# Mutating a minibinder against dihydrofolate reductase

The surface this binder covers on dihydrofolate reductase from Bacillaceae centers on a helix bearing both acidic and hydrophobic side chains. Beside it lie a short helical turn with a phenylalanine, the start of the chain and a loop carrying an arginine.

Target sequence: MTISLIACCDLNNSIGYKGSLLTKPPLDFKYFRALTEGNFVVFGKDSFMEIGKPLSKRHNIVLSRNPKIDLPNGVYHYLSVEDILFEYDNYSDKSVKMFICGGQKVYQEFLPFADYIHLTIVNHSFEKADRHFPKFSLDEWKPTENVENKADDKYPYSYNFVTYERKNNIK

Starting binder, 79 residues: GLEEQIEKAAKIAKAIGRYMSPKNALAVKVLFEKIEKADKDDKDEVDYIMDRIFNLLDKGTPKAKELKREEKRRNGESN

The two are predicted to dock like this:
């Protein structure tokens, strides 16, 4: 049973502005799919509505305290983090992982339970942002992977795929 | 009152805690921290947190009873 946060942020931990992503690094969607395919993906309501449809080949979960949310067939709805944790703990296939895909409140709610954080860090500070990835302490989290992608003619910023692992398991 | 409900929830959490998974036990702790820090005048938020606490404990109680019965069978068979 593995819970991971996955996000794309800038140098100020910014993840979005007015309901949209700040930026789309060319390799990020492939990287995201490679990590999440076959697994649970958890979205807040607003983030799910931004993508508009469930992600194929994944188990889509929407977290919203509104019990009357209208969702496509095959999308699971839970009212709280605790309901998701309970259902995941009892899920029959123990090899399936869970990826928390945003937004800001959902990242914050799941951060205490996460085993890994996968950040795509764009080496730029965007002027306009209204959503941020939560701060986390490097006293608790160890970087274990860091893959640099250089800027090029198609995308003006370098960006790093960084994986953090929680230093101490929950006792 | 709210204080009495929190004390009731804490007693249940203590009784079943050792039978909960580590992440579910952490979830109980996180929720008690949230209710402790909550604005008590924000009744909707207080009710939401308390509903989450009791729902989690209610879901955990049947499993705790099952594990307790299994523990008794193993202890009885080792005699």
């Amino acid at each position: 049973m593995t819970i991971s946060l996955i996000a794309c942020c800038d140098l100020n931990n910014s993840i979005g502005y007015k309901g949209s992503l700040l930026t789309k690094p060319p390799l990020d969607f492939k990287y995201f799919r490679a990590l999440t395919e076959g697994n649970f993906v958890v979205f807040g309501k607003d983030s799910f509505m931004e993508i508009g449809k469930p992600l194929s080949k994944r188990h889509n979960i929407v977290l919203s305290r509104n019990p009357k949310i209208d969702l496509p067939n095959g999308v699971y709805h839970y009212l709280s983090v605790e309901d998701i944790l309970f259902e995941y703990d009892n899920y029959s296939d123990k090899s399936v992982k869970m990826f928390i895909c945003g937004g800001q409140k959902v990242y914050q709610e799941f951060l205490p339970f996460a085993d890994y954080i996968h950040l795509t860090i764009v080496n730029h500070s965007f002027e306009k942002a209204d959503r941020h990835f939560p701060k986390f302490s490097l006293d608790e989290w160890k970087p274990t992977e860091n893959v640099e992608n250089k800027a090029d003619d198609k995308y003006p910023y370098s960006y790093n795929f960084v994986t953090y692992e929680r230093k101490n398991n929950i006792k | 009152g709210l204080e009495e409900q929190i004390e009731k929830a804490a007693k249940i959490a203590k009784a079943i805690g050792r039978y909960m998974s580590p992440k579910n036990a952490l979830a109980v702790k996180v929720l008690f921290e949230k209710i402790e820090k909550a604005d008590k005048d924000d009744k909707d938020e207080v009710d939401y947190i308390m509903d989450r606490i009791f729902n989690l404990l209610d879901k955990g109680t049947p499993k705790a009873k099952e594990l307790k019965r299994e523990e008794k069978r193993r202890n009885g068979e080792s005699n």

All structures and outcomes here are computed predictions, with no experimental check.

The binder's second helix rests L26, A27 and V30 against target F113, while its third helix faces target R65, E82, D83 and F86. Each step mutates the current lead, the best design so far, which is initially the starting binder.

## Step 1: A27T

Set against the current lead, the A27T variant is predicted to bind far more weakly. Binder A27 packs against target F113, and with threonine there no reliable binding arrangement emerges. A branched, polar side chain probably fits this close contact poorly.

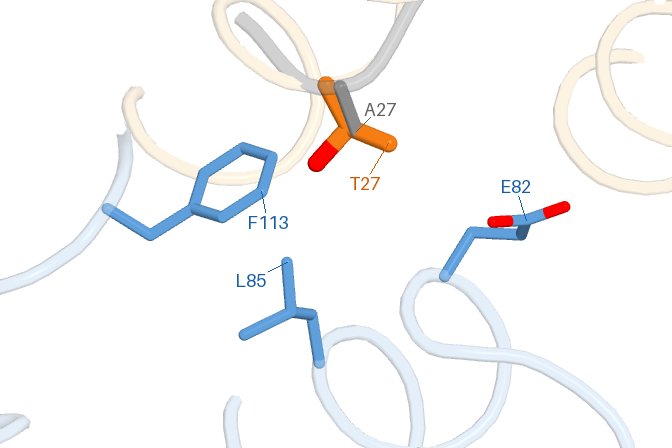
A27T near target E82, L85 and F113, with the old side chain gray, the new one orange and target residues blue. Dashes in these pictures mark polar contacts in a single prediction; the text follows the consensus of the predictions, so the two can differ.

## Step 2: Y48D, D51E and K59R

The predicted effect of Y48D, D51E and K59R together is neutral. Binder D48 and E51 form salt bridges with target R65, and R59 keeps the lysine's contacts with target D83 and F86. However, the tyrosine's contacts disappear, as do polar links from binder K34, E45 and N55. Gains and losses may cancel, and the lead stays unchanged.

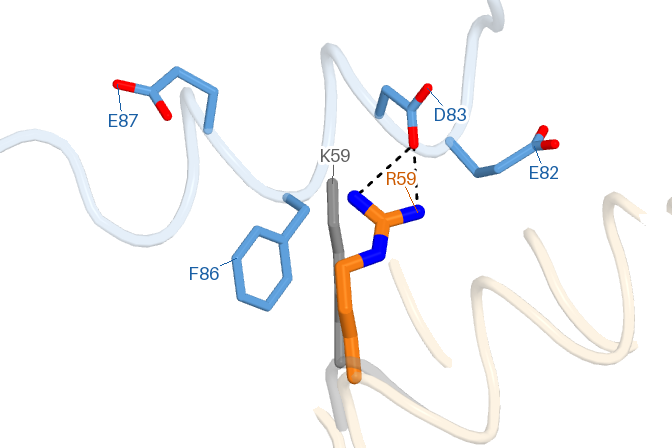
K59R with target E82, D83, F86 and E87.

## Step 3: Y48R

With Y48R included, the binder is expected to track the current lead closely. The tyrosine in the third helix lies against target R65 and hydrogen-bonds to the backbone of target L79. Arginine loses that bond but still touches R65, despite their like charges. This position appears tolerant, though the mutation is not kept.

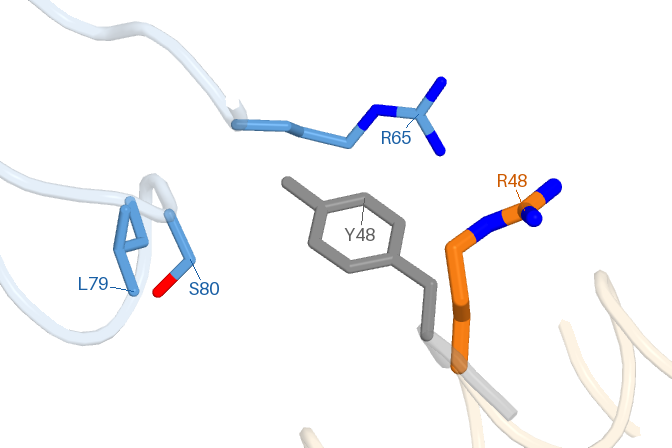
Y48R with target R65, L79 and S80.

## Step 4: N55A

Modelled binding of the N55A variant is judged equivalent to the lead's. Alanine gives up the hydrogen bond to target D83, while binder K23 gains a salt bridge to target D89 and leaves target I3. The lost bond seems dispensable, perhaps because water can replace it. The lead retains N55.

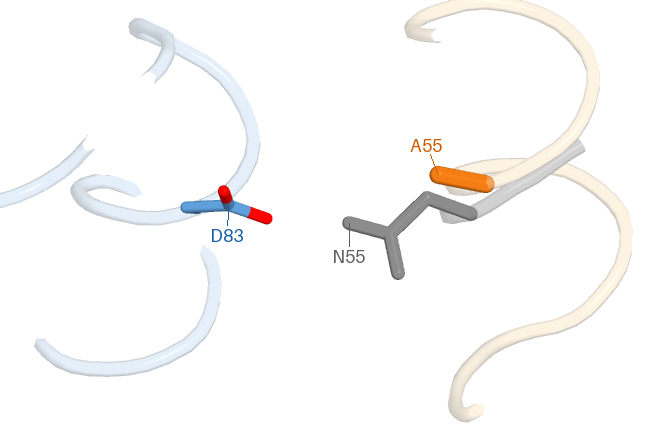
N55A with target D83.

## Step 5: A27F

A27F is predicted to be strongly unfavorable for binding. The alanine's contact with target F113 gives way to a complex that cannot be placed with confidence. Aromatic rings often pair well, but there is probably no room for another here.

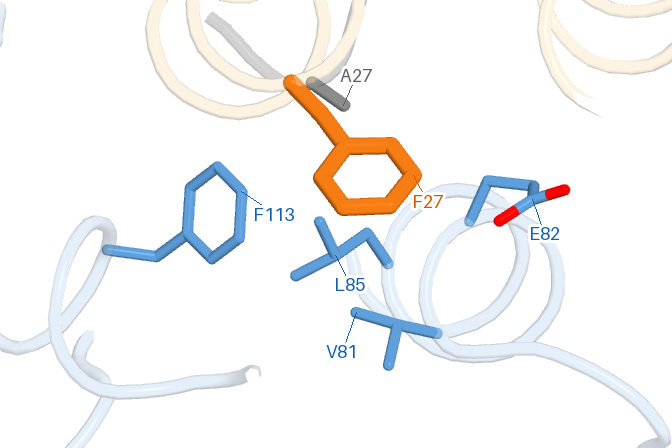
A27F with target V81, E82, L85 and F113.

## Step 6: L31F

Compared with the lead, L31F gives greatly inferior predicted binding. Binder L31, a turn along from A27, packs against target E82, and the variant has no dependable pose. The wider, rigid ring may not fit the space that leucine occupies.

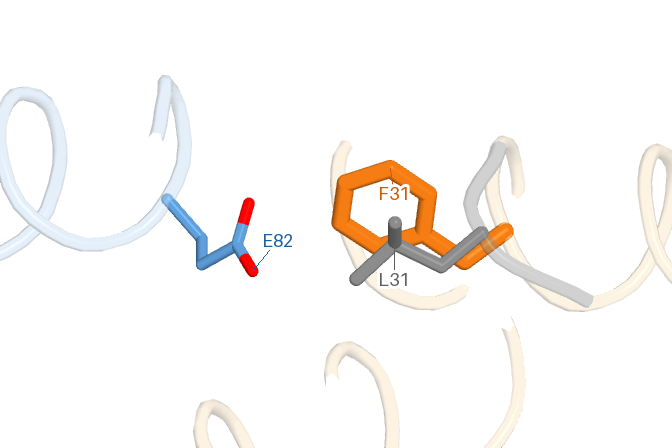
L31F with target E82.

## Step 7: A27Y

The computed effect of A27Y on binding is highly unfavorable. Again, no convincing complex forms once the alanine against target F113 is replaced. A hydroxyl on the ring evidently does nothing to relieve the likely crowding.

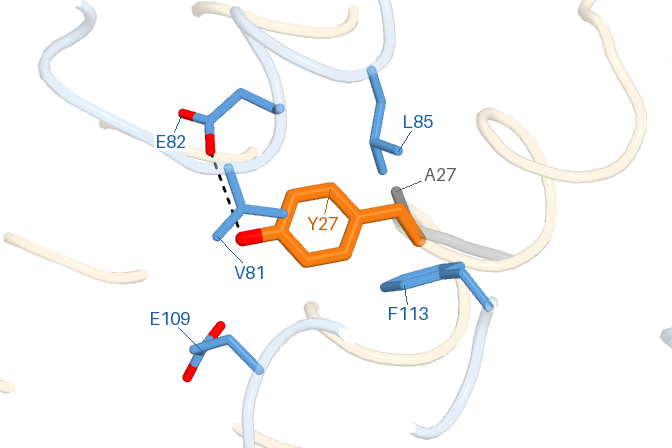
A27Y with target V81, E82, L85, E109 and F113.

## Step 8: L56F

Carrying L56F, the binder is expected to outbind the current lead. Leucine in the third helix only grazes target E82, whereas phenylalanine packs against both E82 and F86. Binder R52 also settles against E82, although it loses target S80 and E109, and Y48 loses its hydrogen bond. The ring plausibly fills space that leucine leaves empty. This variant becomes the lead.

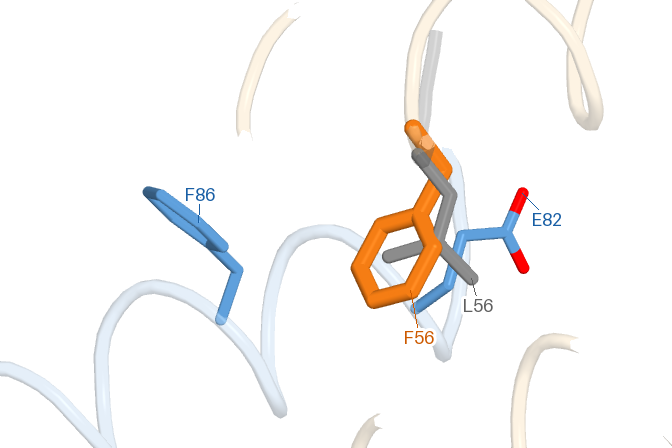
L56F with target E82 and F86.

## Step 9: G60L

The G60L variant is judged better than the lead in predicted binding, and is carried forward. Glycine, a turn beyond binder F56, hardly reaches target F86, while leucine rests against it. The added contact could help, but so could removing a glycine, whose flexibility tends to destabilize helices.

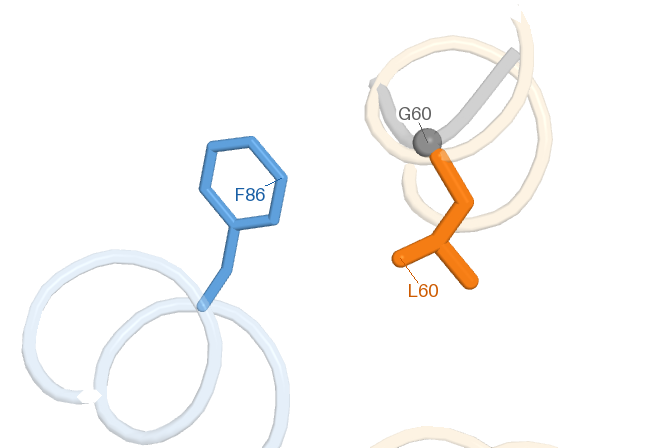
G60L with target F86.

## Step 10: K23M, L31K and F56N

Together, K23M, L31K and F56N are very unfavorable for predicted binding, and no trustworthy pose remains. In the lead, binder K23 touches target M1 and I3, hydrogen-bonds to the F113 backbone and pairs with D115. Methionine cannot make those polar links. The other mutations put polar groups where hydrophobic side chains meet target E82 and F86. Any or all could be responsible.

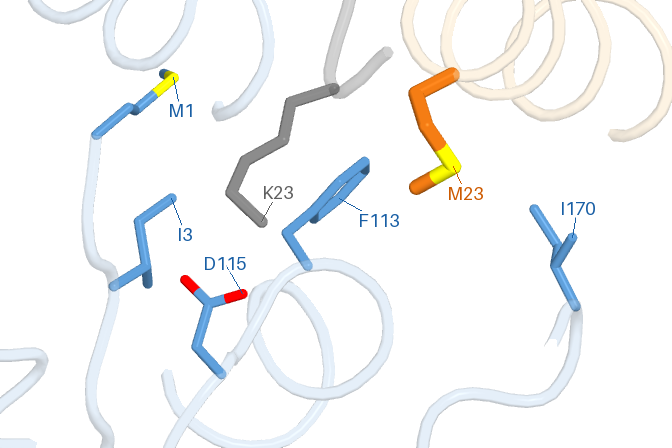
K23M laid onto the earlier design's pose, with target M1, I3, F113, D115 and I170.

## Step 11: R52Y

Set beside the lead, the R52Y variant is predicted to bind much less well. Tyrosine still touches target E82 and gains a hydrogen bond to target S80, but the arginine's salt bridge to E82 is gone. Binder F56 also loses target F86, and E45 loses target R65. The new bond apparently cannot repay the lost charge pair and disturbed packing.

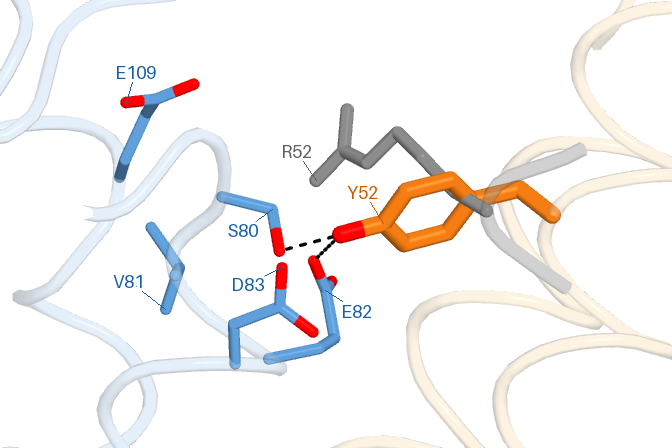
R52Y with target S80, V81, E82, D83 and E109.

## Step 12: L60S

L60S has essentially no effect on computed binding, although serine only brushes target F86. This suggests that the gain from G60L owes more to replacing glycine than to leucine's packing. The lead keeps L60.

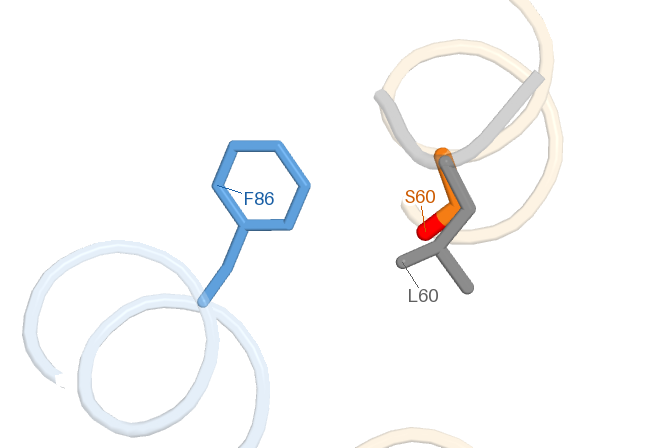
L60S with target F86.

## Step 13: K11R, Y48E and P62A

With K11R, Y48E and P62A included, the binder is predicted to outperform the lead, and all three are adopted. Binder E48 forms a salt bridge with target R65 as E45 loses its own, and binder K63 now lies against target F86. Positions 11 and 62 make no steady target contact before or after, though removing proline may regularize the third helix. The credit cannot be assigned to any single mutation.

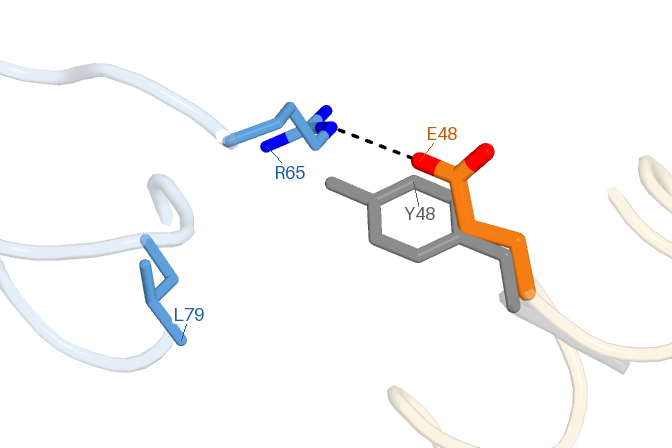
Y48E with target R65 and L79.

## Step 14: A27Q

The A27Q variant is judged worse than the lead in modelled binding. Glutamine keeps the contact with target F113, reaches L85 and hydrogen-bonds to E82. Yet binder V30 loses target F113, K23 loses M1 and S21 loses D89. The flexible side chain seems to find room only by shifting its neighbors, so extra contacts at one position can mislead.

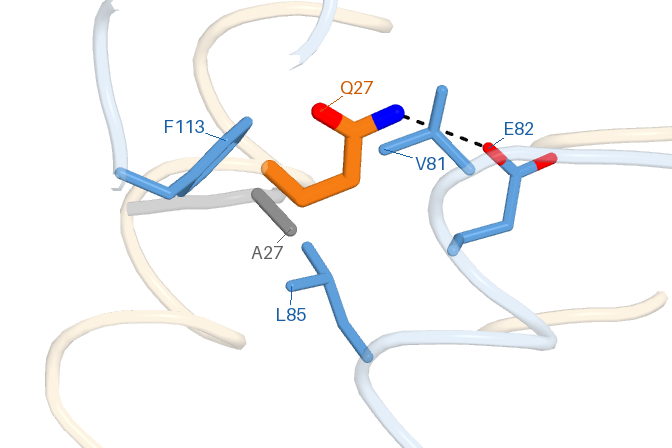
A27Q with target V81, E82, L85 and F113.

## Step 15: R52M

R52M is unfavorable for predicted binding. Arginine packs against target R65 and E82 and forms a salt bridge with the latter, whereas methionine scarcely meets E82. Removing the like charge near R65 does not compensate. As with tyrosine, the missing charge pair is a likely cause.

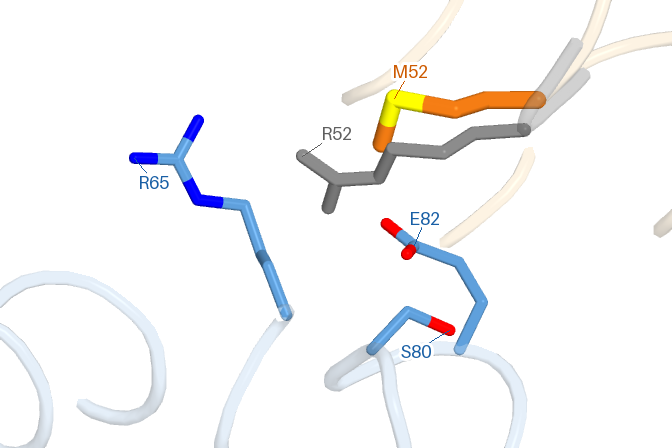
R52M with target R65, S80 and E82.

## Step 16: F56K

Against the lead, the F56K variant shows inferior predicted binding. Lysine touches target E82 and hydrogen-bonds to its backbone, but forms no salt bridge and loses target F86. Despite the nearby acid, this position appears to suit a ring better than a positive charge.

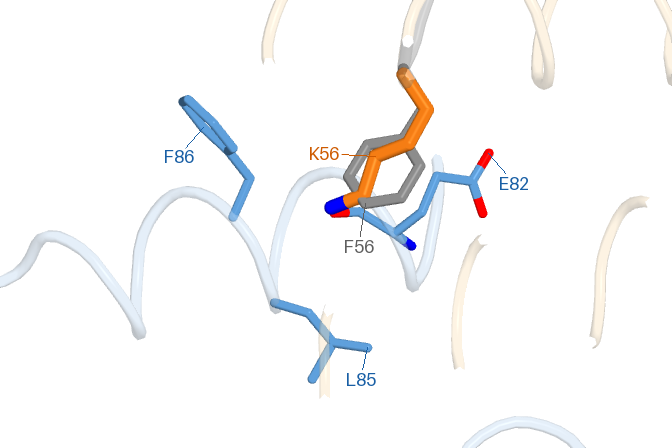
F56K with target E82, L85 and F86.

## The final design

The best design is the lead from step 13, carrying K11R, Y48E, L56F, G60L and P62A. It is predicted to bind far better than the starting binder, with a confidently modelled interface.

Final sequence: GLEEQIEKAARIAKAIGRYMSPKNALAVKVLFEKIEKADKDDKDEVDEIMDRIFNFLDKLTAKAKELKREEKRRNGESN

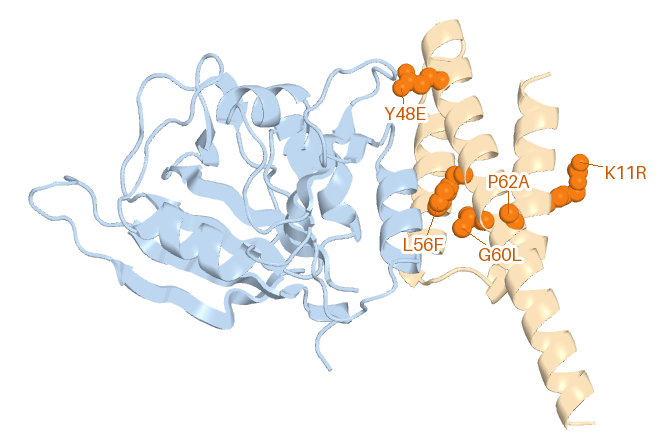
The final complex, with the target pale blue, the binder pale orange and side chains that differ from the start as orange spheres.

## What this target wants

Around target F113, the predictions favor a close fit from binder L26, A27 and V30, with alanine preferred to every larger residue tried at 27. Nearby, they favor leucine over phenylalanine at 31. Binder K23 links this region to target D115, although it is never mutated alone.

Along target E82 and F86, they favor arginine at binder 52 for the salt bridge and phenylalanine at 56 to span both residues. Position 60 accepts leucine or serine, with glycine best avoided. Binder K59 and K63 add contact with F86, and K59 pairs with target D83.

Binder positions 48 and 55 look more forgiving. Glutamate at 48 complements target R65, but its predicted benefit appears only together with K11R and P62A. The main changes to avoid are added bulk at 27 or 31, an uncharged residue at 52 and loss of the ring at 56.